Student: The target is UPF0102 protein E2O90_08410, from Alphaproteobacteria.

Target sequence: MTGRGTHGDRRRQARGRGRRAEALAALFLVCKGYRIVERSFRTRGGEIDIVALRGKTLAMVEVKYRARKADAAWSITPAQRRRIALCARGFIAAHPRFAGHYIRFDAVLMAPWRPPTHLRDAWRC

Starting binder: MSEEEKRRRKRERRRRVIEFLRKELAEFNKDLSPEEEEEFKQGMVEVLRAAGFFFEDDEDFFEEQ

The two are predicted to dock like this:
């Protein structure tokens, strides 16, 4: 009854589903008029799943995939929020053309068989 | 805004979405099993539906002025 693979195989499959969920979230944002500036932007201290632009706002987007969207909304821990905020400062430092833009922290909640939910201004730093 | 400008904006957004889809499918087709590819394509359809892309009243892009 143990049809599961090794631990490494489960991590690989989870990474694959995460990448696909991120691509679907990016598509949803494009449909809503956003331009995707960067994906999977990483620094030593953190990662931003999607940096999206619309008007004068740069949205730093976290993509969450859960069986239930309510669980996904509450899975963004204070430590993760800090890492995302630090990473966002690094992004702005590396791209001074955005210095006059507003920075917003968003989430996109993805769940099977349900439409995506875009939570604008999901947390403050 | 005129009706012609509304139709042009819709066509432009559709074009941008289609181009995004082509790029994403090209990137993922290299690494996905047939089952994973089908799930991903189904997910794309669901996102487009949720965004209203397939249910917009103005599917006719050749309307006269």
């Amino acid at each position: 009854m143990t049809g599961r693979g090794t631990h490494g195989d489960r991590r690989r499959q989870a990474r694959g589903r995460g990448r696909r969920a991120e691509a679907l979230a990016a598509l949803f944002l494009v449909c809503k008029g956003y331009r995707i500036v960067e994906r999977s932007f990483r620094t030593r201290g953190g990662e931003i799943d999607i940096v999206a632009l619309r008007g004068k706002t740069l949205a730093m987007v976290e993509v969450k995939y859960r069986a239930r969207k309510a669980d996904a909304a509450w899975s963004i821990t204070p430590a993760q929020r800090r890492r995302i905020a630090l990473c966002a400062r690094g992004f702005i430092a590396a791209h001074p053309r955005f210095a006059g833009h507003y920075i917003r922290f968003d989430a996109v909640l993805m769940a099977p068989w349900r439409p995506p939910t875009h939570l604008r201004d999901a947390w403050r730093c | 805004m005129s009706e012609e400008e509304k139709r042009r904006r819709k066509r432009e957004r559709r074009r941008r979405v289609i181009e995004f889809l082509r790029k994403e499918l090209a990137e993922f087709n290299k690494d996905l099993s047939p089952e994973e590819e089908e799930e991903f394509k189904q997910g794309m359809v669901e996102v487009l539906r949720a965004a209203g892309f397939f249910f917009e009243d103005d599917e006719d892009f050749f309307e006269e002025q």

All structures and binding effects here are predictions from modelled complexes, not measurements.

What does Glu24→Arg/Gly43→Val do to the binder?

Tutor: It scores far below the starting design, with no reliable pose. Binder Glu24 had a salt bridge to target Arg39, and arginine would bring like charges together. Valine also adds bulk where Gly43 grazed target Leu24. Either could be responsible, and the start remains our working design.

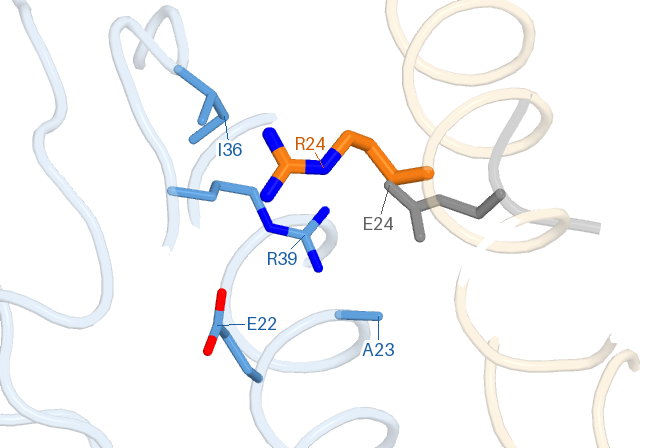
Glu24→Arg overlaid on the earlier pose near target Ala23 and Arg39, with the old side chain gray, the new one orange and target residues blue. Only one of the repeated predictions is pictured each time, with dashes for its possible hydrogen bonds; the description keeps to bonds found in a majority of the models.

Student: And Arg13→Ile/Gln42→Arg?

Tutor: This pair scores above the start and becomes the working design. In the binder's first helix, Arg13 only brushed target Cys31, Lys32 and Gly33, whereas isoleucine packs against Cys31 and Gly33. In the second helix, Arg42 just reaches target Trp113, where glutamine had no lasting contact. The nonpolar packing plausibly helps, though neither substitution is tested alone.

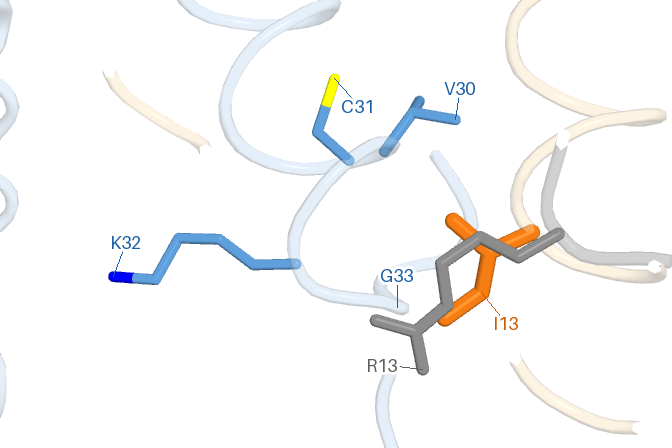
Arg13→Ile beside target Cys31, Lys32 and Gly33.

Student: How about Val17→Leu/Leu48→Lys?

Tutor: The variant falls far below the working design and has no dependable placement. Val17 rested on target Val30 and Cys31, and Leu48 on target Leu27. Leucine may be too long for the first site, while lysine would bring a charge to the greasy second one.

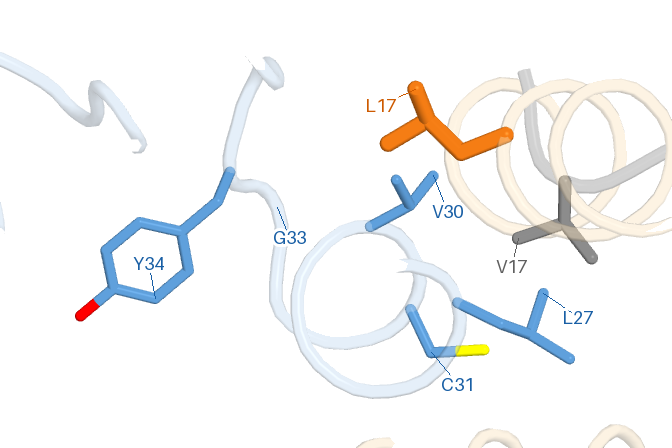
Val17→Leu superimposed on the earlier pose, near target Leu27, Val30 and Cys31.

Student: What about Leu48→Tyr?

Tutor: It is computed to be strongly unfavorable. Tyrosine meets target Cys31 instead of Leu27, and binder Phe28 loses its contact with target Arg19. The larger ring may shift the binder away from its earlier fit.

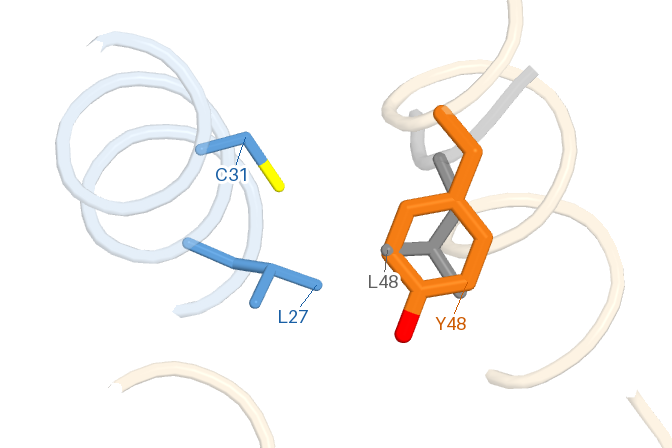
Leu48→Tyr with target Leu27 and Cys31.

Student: How does Phe28→Val/Val47→Ile fare?

Tutor: It scores about level, so the working design stays. Phe28 lay against target Arg19 and Arg20, while valine makes no consistent contact. Ile47 keeps valine's contacts with target Leu24, Leu27 and Phe28 and adds Pro116. A gain might offset a loss, or both effects might be small.

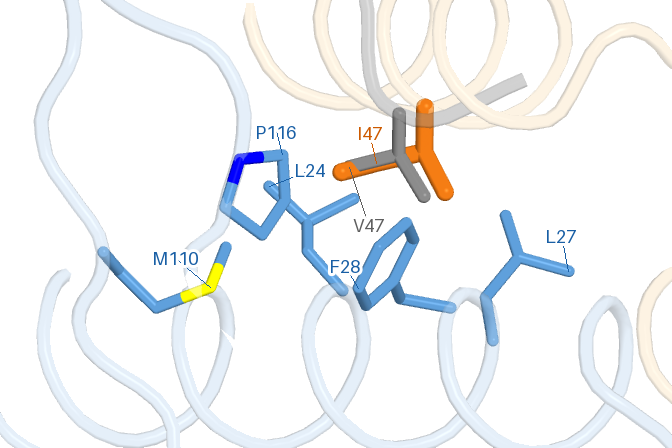
Val47→Ile among target Leu24, Leu27, Phe28 and Pro116.

Student: And Phe20→Val/Arg42→Phe?

Tutor: That scores far below the working design. Phe20 covered target Ala26, Leu27 and Val30, but valine reaches only Leu27. Phe42 packs against target Trp113 and Arg114, and binder Glu38 and Glu39 also gain contacts around Trp113. Meanwhile, binder Ile13, Phe40 and Met44 lose target Gly33, Ala23 and Leu27, respectively. The new contacts apparently cannot make up for the old ones.

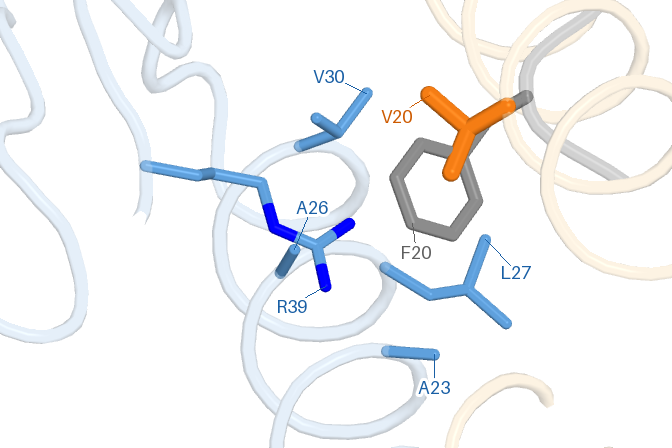
Phe20→Val facing target Ala26, Leu27 and Val30.

Student: What happens with Leu21→Trp?

Tutor: It is computed to be unfavorable. Leucine packed against target Leu27, but tryptophan finds no steady partner on the target. Its rigid rings probably do not fit the available space.

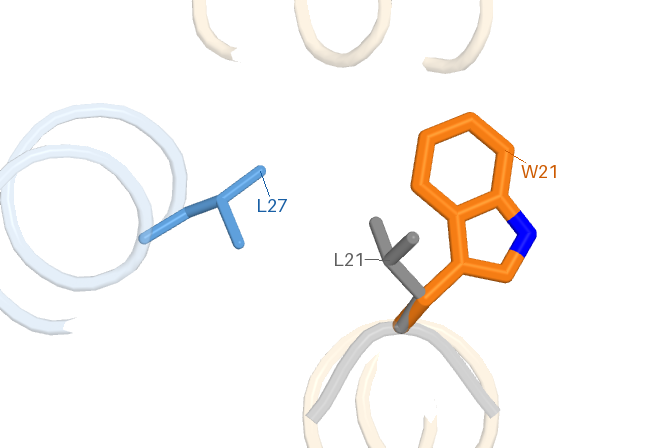
Leu21→Trp near target Leu27.

Student: And Val17→Phe?

Tutor: This scores far below the working design, without a trustworthy pose. Valine sat against target Val30 and Cys31. Phenylalanine is also hydrophobic, so size or shape is the likely problem.

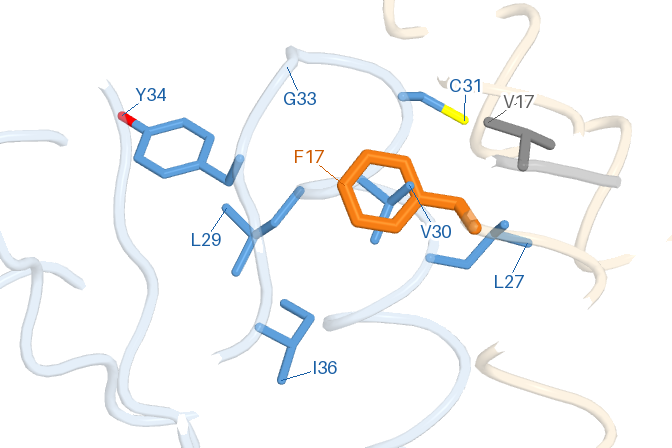
Val17→Phe laid over the earlier pose, near target Val30, Cys31 and Tyr34.

Student: What comes of Glu27→Asp/Phe40→Gln?

Tutor: The pair is computed to be highly unfavorable, and no convincing complex emerges. Glu27 only skimmed target Arg19, whereas Phe40 packed against target Arg20, Ala23 and Leu24. I suspect the lost aromatic surface, though aspartate is also a poorer helix former than glutamate.

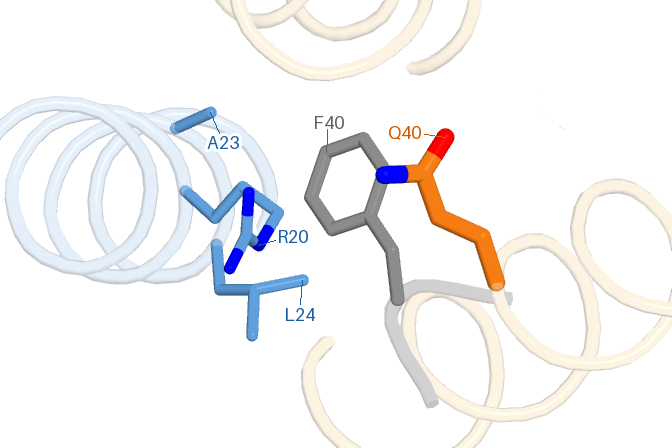
Phe40→Gln placed on the earlier pose beside target Arg20, Ala23 and Leu24.

Student: How about Val17→Gln?

Tutor: It lands far below the working design, with its placement uncertain. Glutamine would put a polar amide where valine met target Val30 and Cys31. Leucine, phenylalanine and glutamine are all longer than valine, which suggests a tight site, although leucine came with a second substitution.

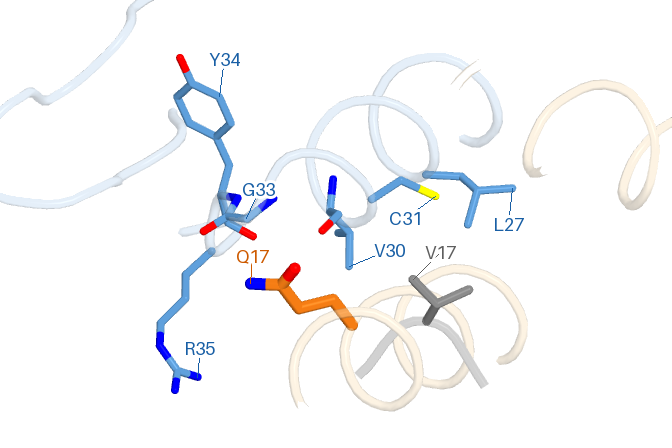
Val17→Gln overlaid on the earlier pose, near target Val30 and Cys31.

Student: And Phe20→Ser?

Tutor: The substitution is computed to be very unfavorable, leaving no reliable pose. Small, polar serine presumably cannot cover target Ala26, Leu27 and Val30 as the ring did. With nothing else changed, this shows how much the modelled interface depends on binder Phe20.

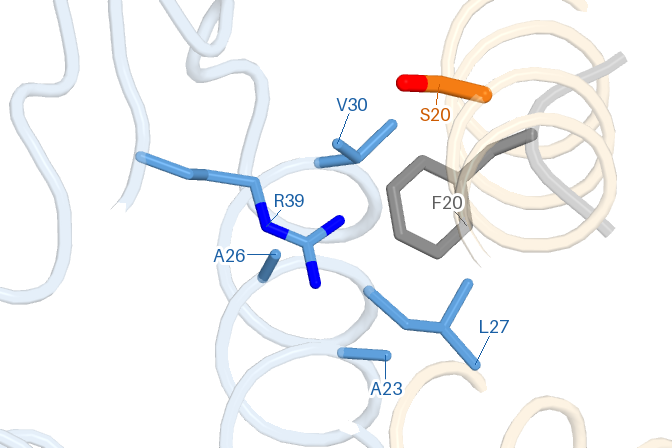
Phe20→Ser superimposed on the earlier pose, by target Ala26, Leu27 and Val30.

Student: What does Phe55→Asp do?

Tutor: It scores above the working design and is carried forward. Neither side chain at this binder loop position holds a target contact, so contacts do not explain the gain. Aspartate may simply suit a water-exposed position better.

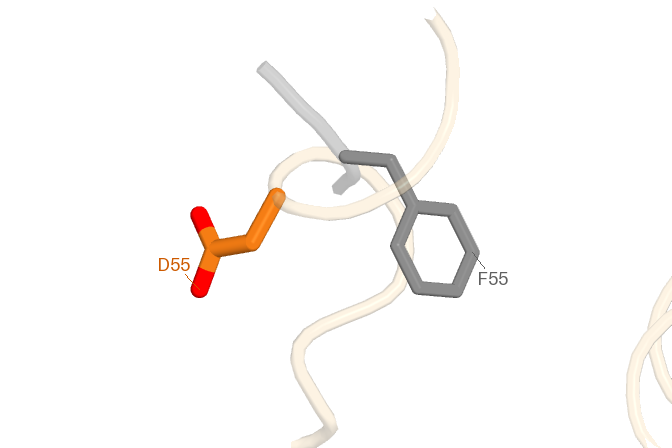
Phe55→Asp, with no target residue close enough to draw.

Student: And Phe20→Asn?

Tutor: Its score is far below the working design's, and the pose is unresolved. Asparagine is larger than serine but still a polar replacement for the ring on target Ala26, Leu27 and Val30. Together with the valine variant, this suggests a need for a broad hydrophobic side chain.

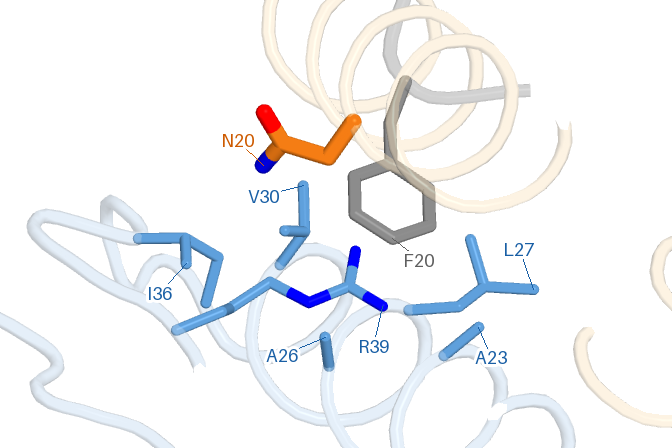
Phe20→Asn set on the earlier pose near target Ala26, Leu27 and Val30.

Student: What about Arg16→Tyr?

Tutor: It is computed to be strongly unfavorable. Arg16 packed against target Arg35 despite their like charges, while tyrosine lies against target Val30. Binder Glu39 gains a salt bridge to target Arg17 and a hydrogen bond to target Tyr65, and binder Arg42 packs against target Trp113. But binder Val17 loses target Val30 and Cys31, and binder Ile13 loses target Gly33. That disruption seems to outweigh any relief from repulsion.

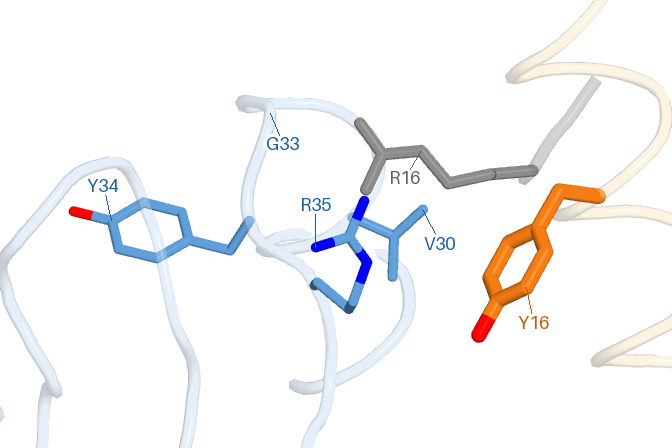
Arg16→Tyr near target Val30, Tyr34 and Arg35.

Student: How does Leu21→Ala/Gln65→Asn compare?

Tutor: It scores above the working design and replaces it. Ala21 only grazes target Leu27, where leucine packed, and neither residue at the binder's last position has a steady contact. Elsewhere, binder Arg16 gains a hydrogen bond to the backbone of target Tyr34, and binder Glu24 now rests on target Ala23. Less bulk at 21 may let the helix settle, consistent with the tryptophan result, but the substitutions are not separated.

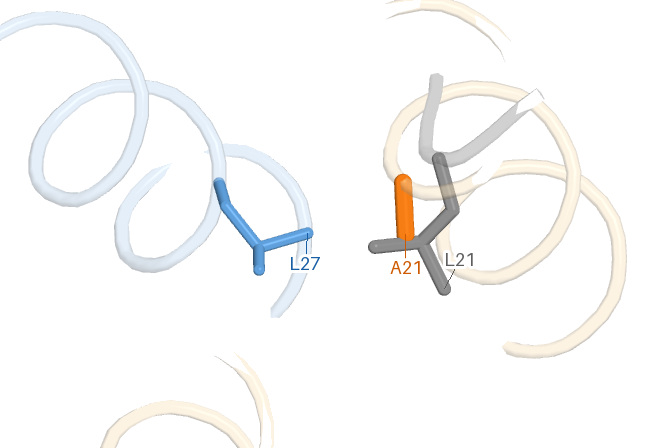
Leu21→Ala beside target Leu27.

Student: And Val47→Met/Asn65→Trp?

Tutor: This variant scores far below the working design. Valine now contacts target Leu24, Leu27, Phe28 and Pro116, and methionine gives up Leu27 while reaching Met110. Trp65, like asparagine, stays clear of the target. Losing Leu27 could matter, but so could adding a hydrophobic tail residue.

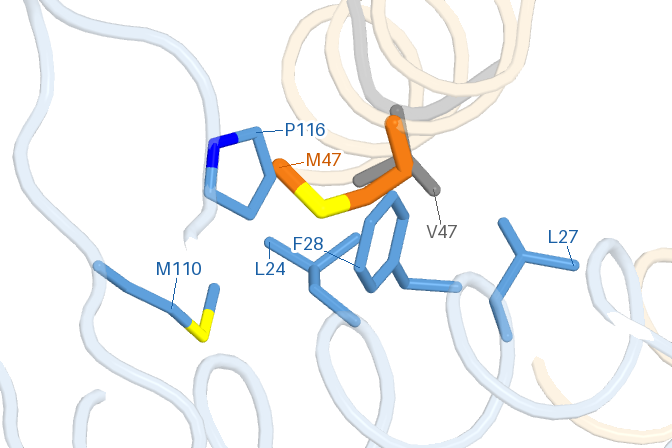
Val47→Met among target Leu24, Leu27, Phe28, Met110 and Pro116.

Student: What about Phe28→Leu/Val47→Ile?

Tutor: It is computed to be unfavorable, so the working design stands. Ile47 has the same partners as valine, while Leu28 keeps target Arg20 but loses Arg19 and Ala23. Reduced coverage may be the cost. Yet Val28 with Ile47 scored level earlier, in a different background, so the ring is not clearly essential.

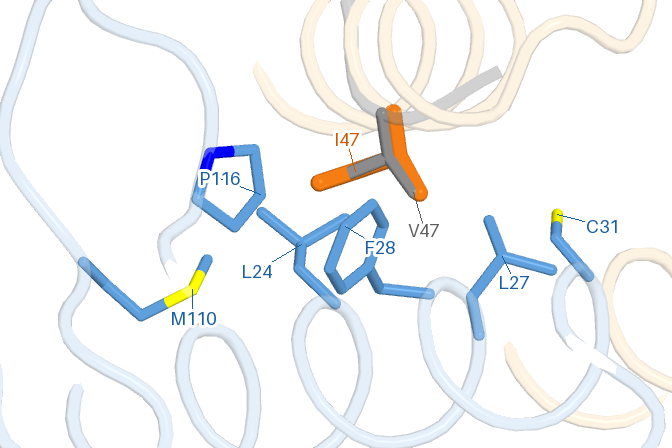
Val47→Ile with target Leu24, Leu27, Phe28 and Pro116.

Student: Which design comes out best overall?

Tutor: The one carrying Arg13→Ile/Leu21→Ala/Gln42→Arg/Phe55→Asp/Gln65→Asn. It scores far above the start, with a confidently predicted interface.

Final binder: MSEEEKRRRKREIRRRVIEFARKELAEFNKDLSPEEEEEFKRGMVEVLRAAGFFDEDDEDFFEEN

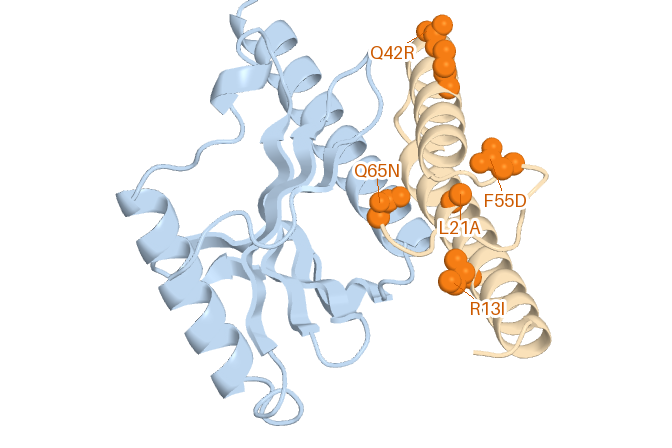
The final complex, with the target pale blue, the binder pale orange and side chains that differ from the start as orange spheres.

Student: So what does this target want from a binder?

Tutor: The predictions favor two helices presenting well-fitted hydrophobic side chains to the target helix running from Arg19 to Cys31. The clearest preferences on the binder are a broad ring, Phe20, over target Ala26, Leu27 and Val30, compact Val17 against target Val30 and Cys31, and aliphatic Leu48 on target Leu27. Binder Phe28, Phe40, Met44, Val47 and Ala51 extend this nonpolar face.

Around it, the predictions favor keeping binder Arg16 by the backbone of target Tyr34 and binder Glu24 paired with target Arg39. Nonpolar Ile13 and small Ala21 also look useful, although the evidence for positions 13, 21 and 24 comes partly or wholly from paired substitutions. Away from the interface, aspartate is preferred to phenylalanine at binder position 55.

The changes to avoid are longer side chains at binder position 17, bulky rings at 16, 21 or 48, small or polar residues at 20, and probably polar ones at 40 and 48. Here, new peripheral contacts are not predicted to compensate for disturbing the central packing.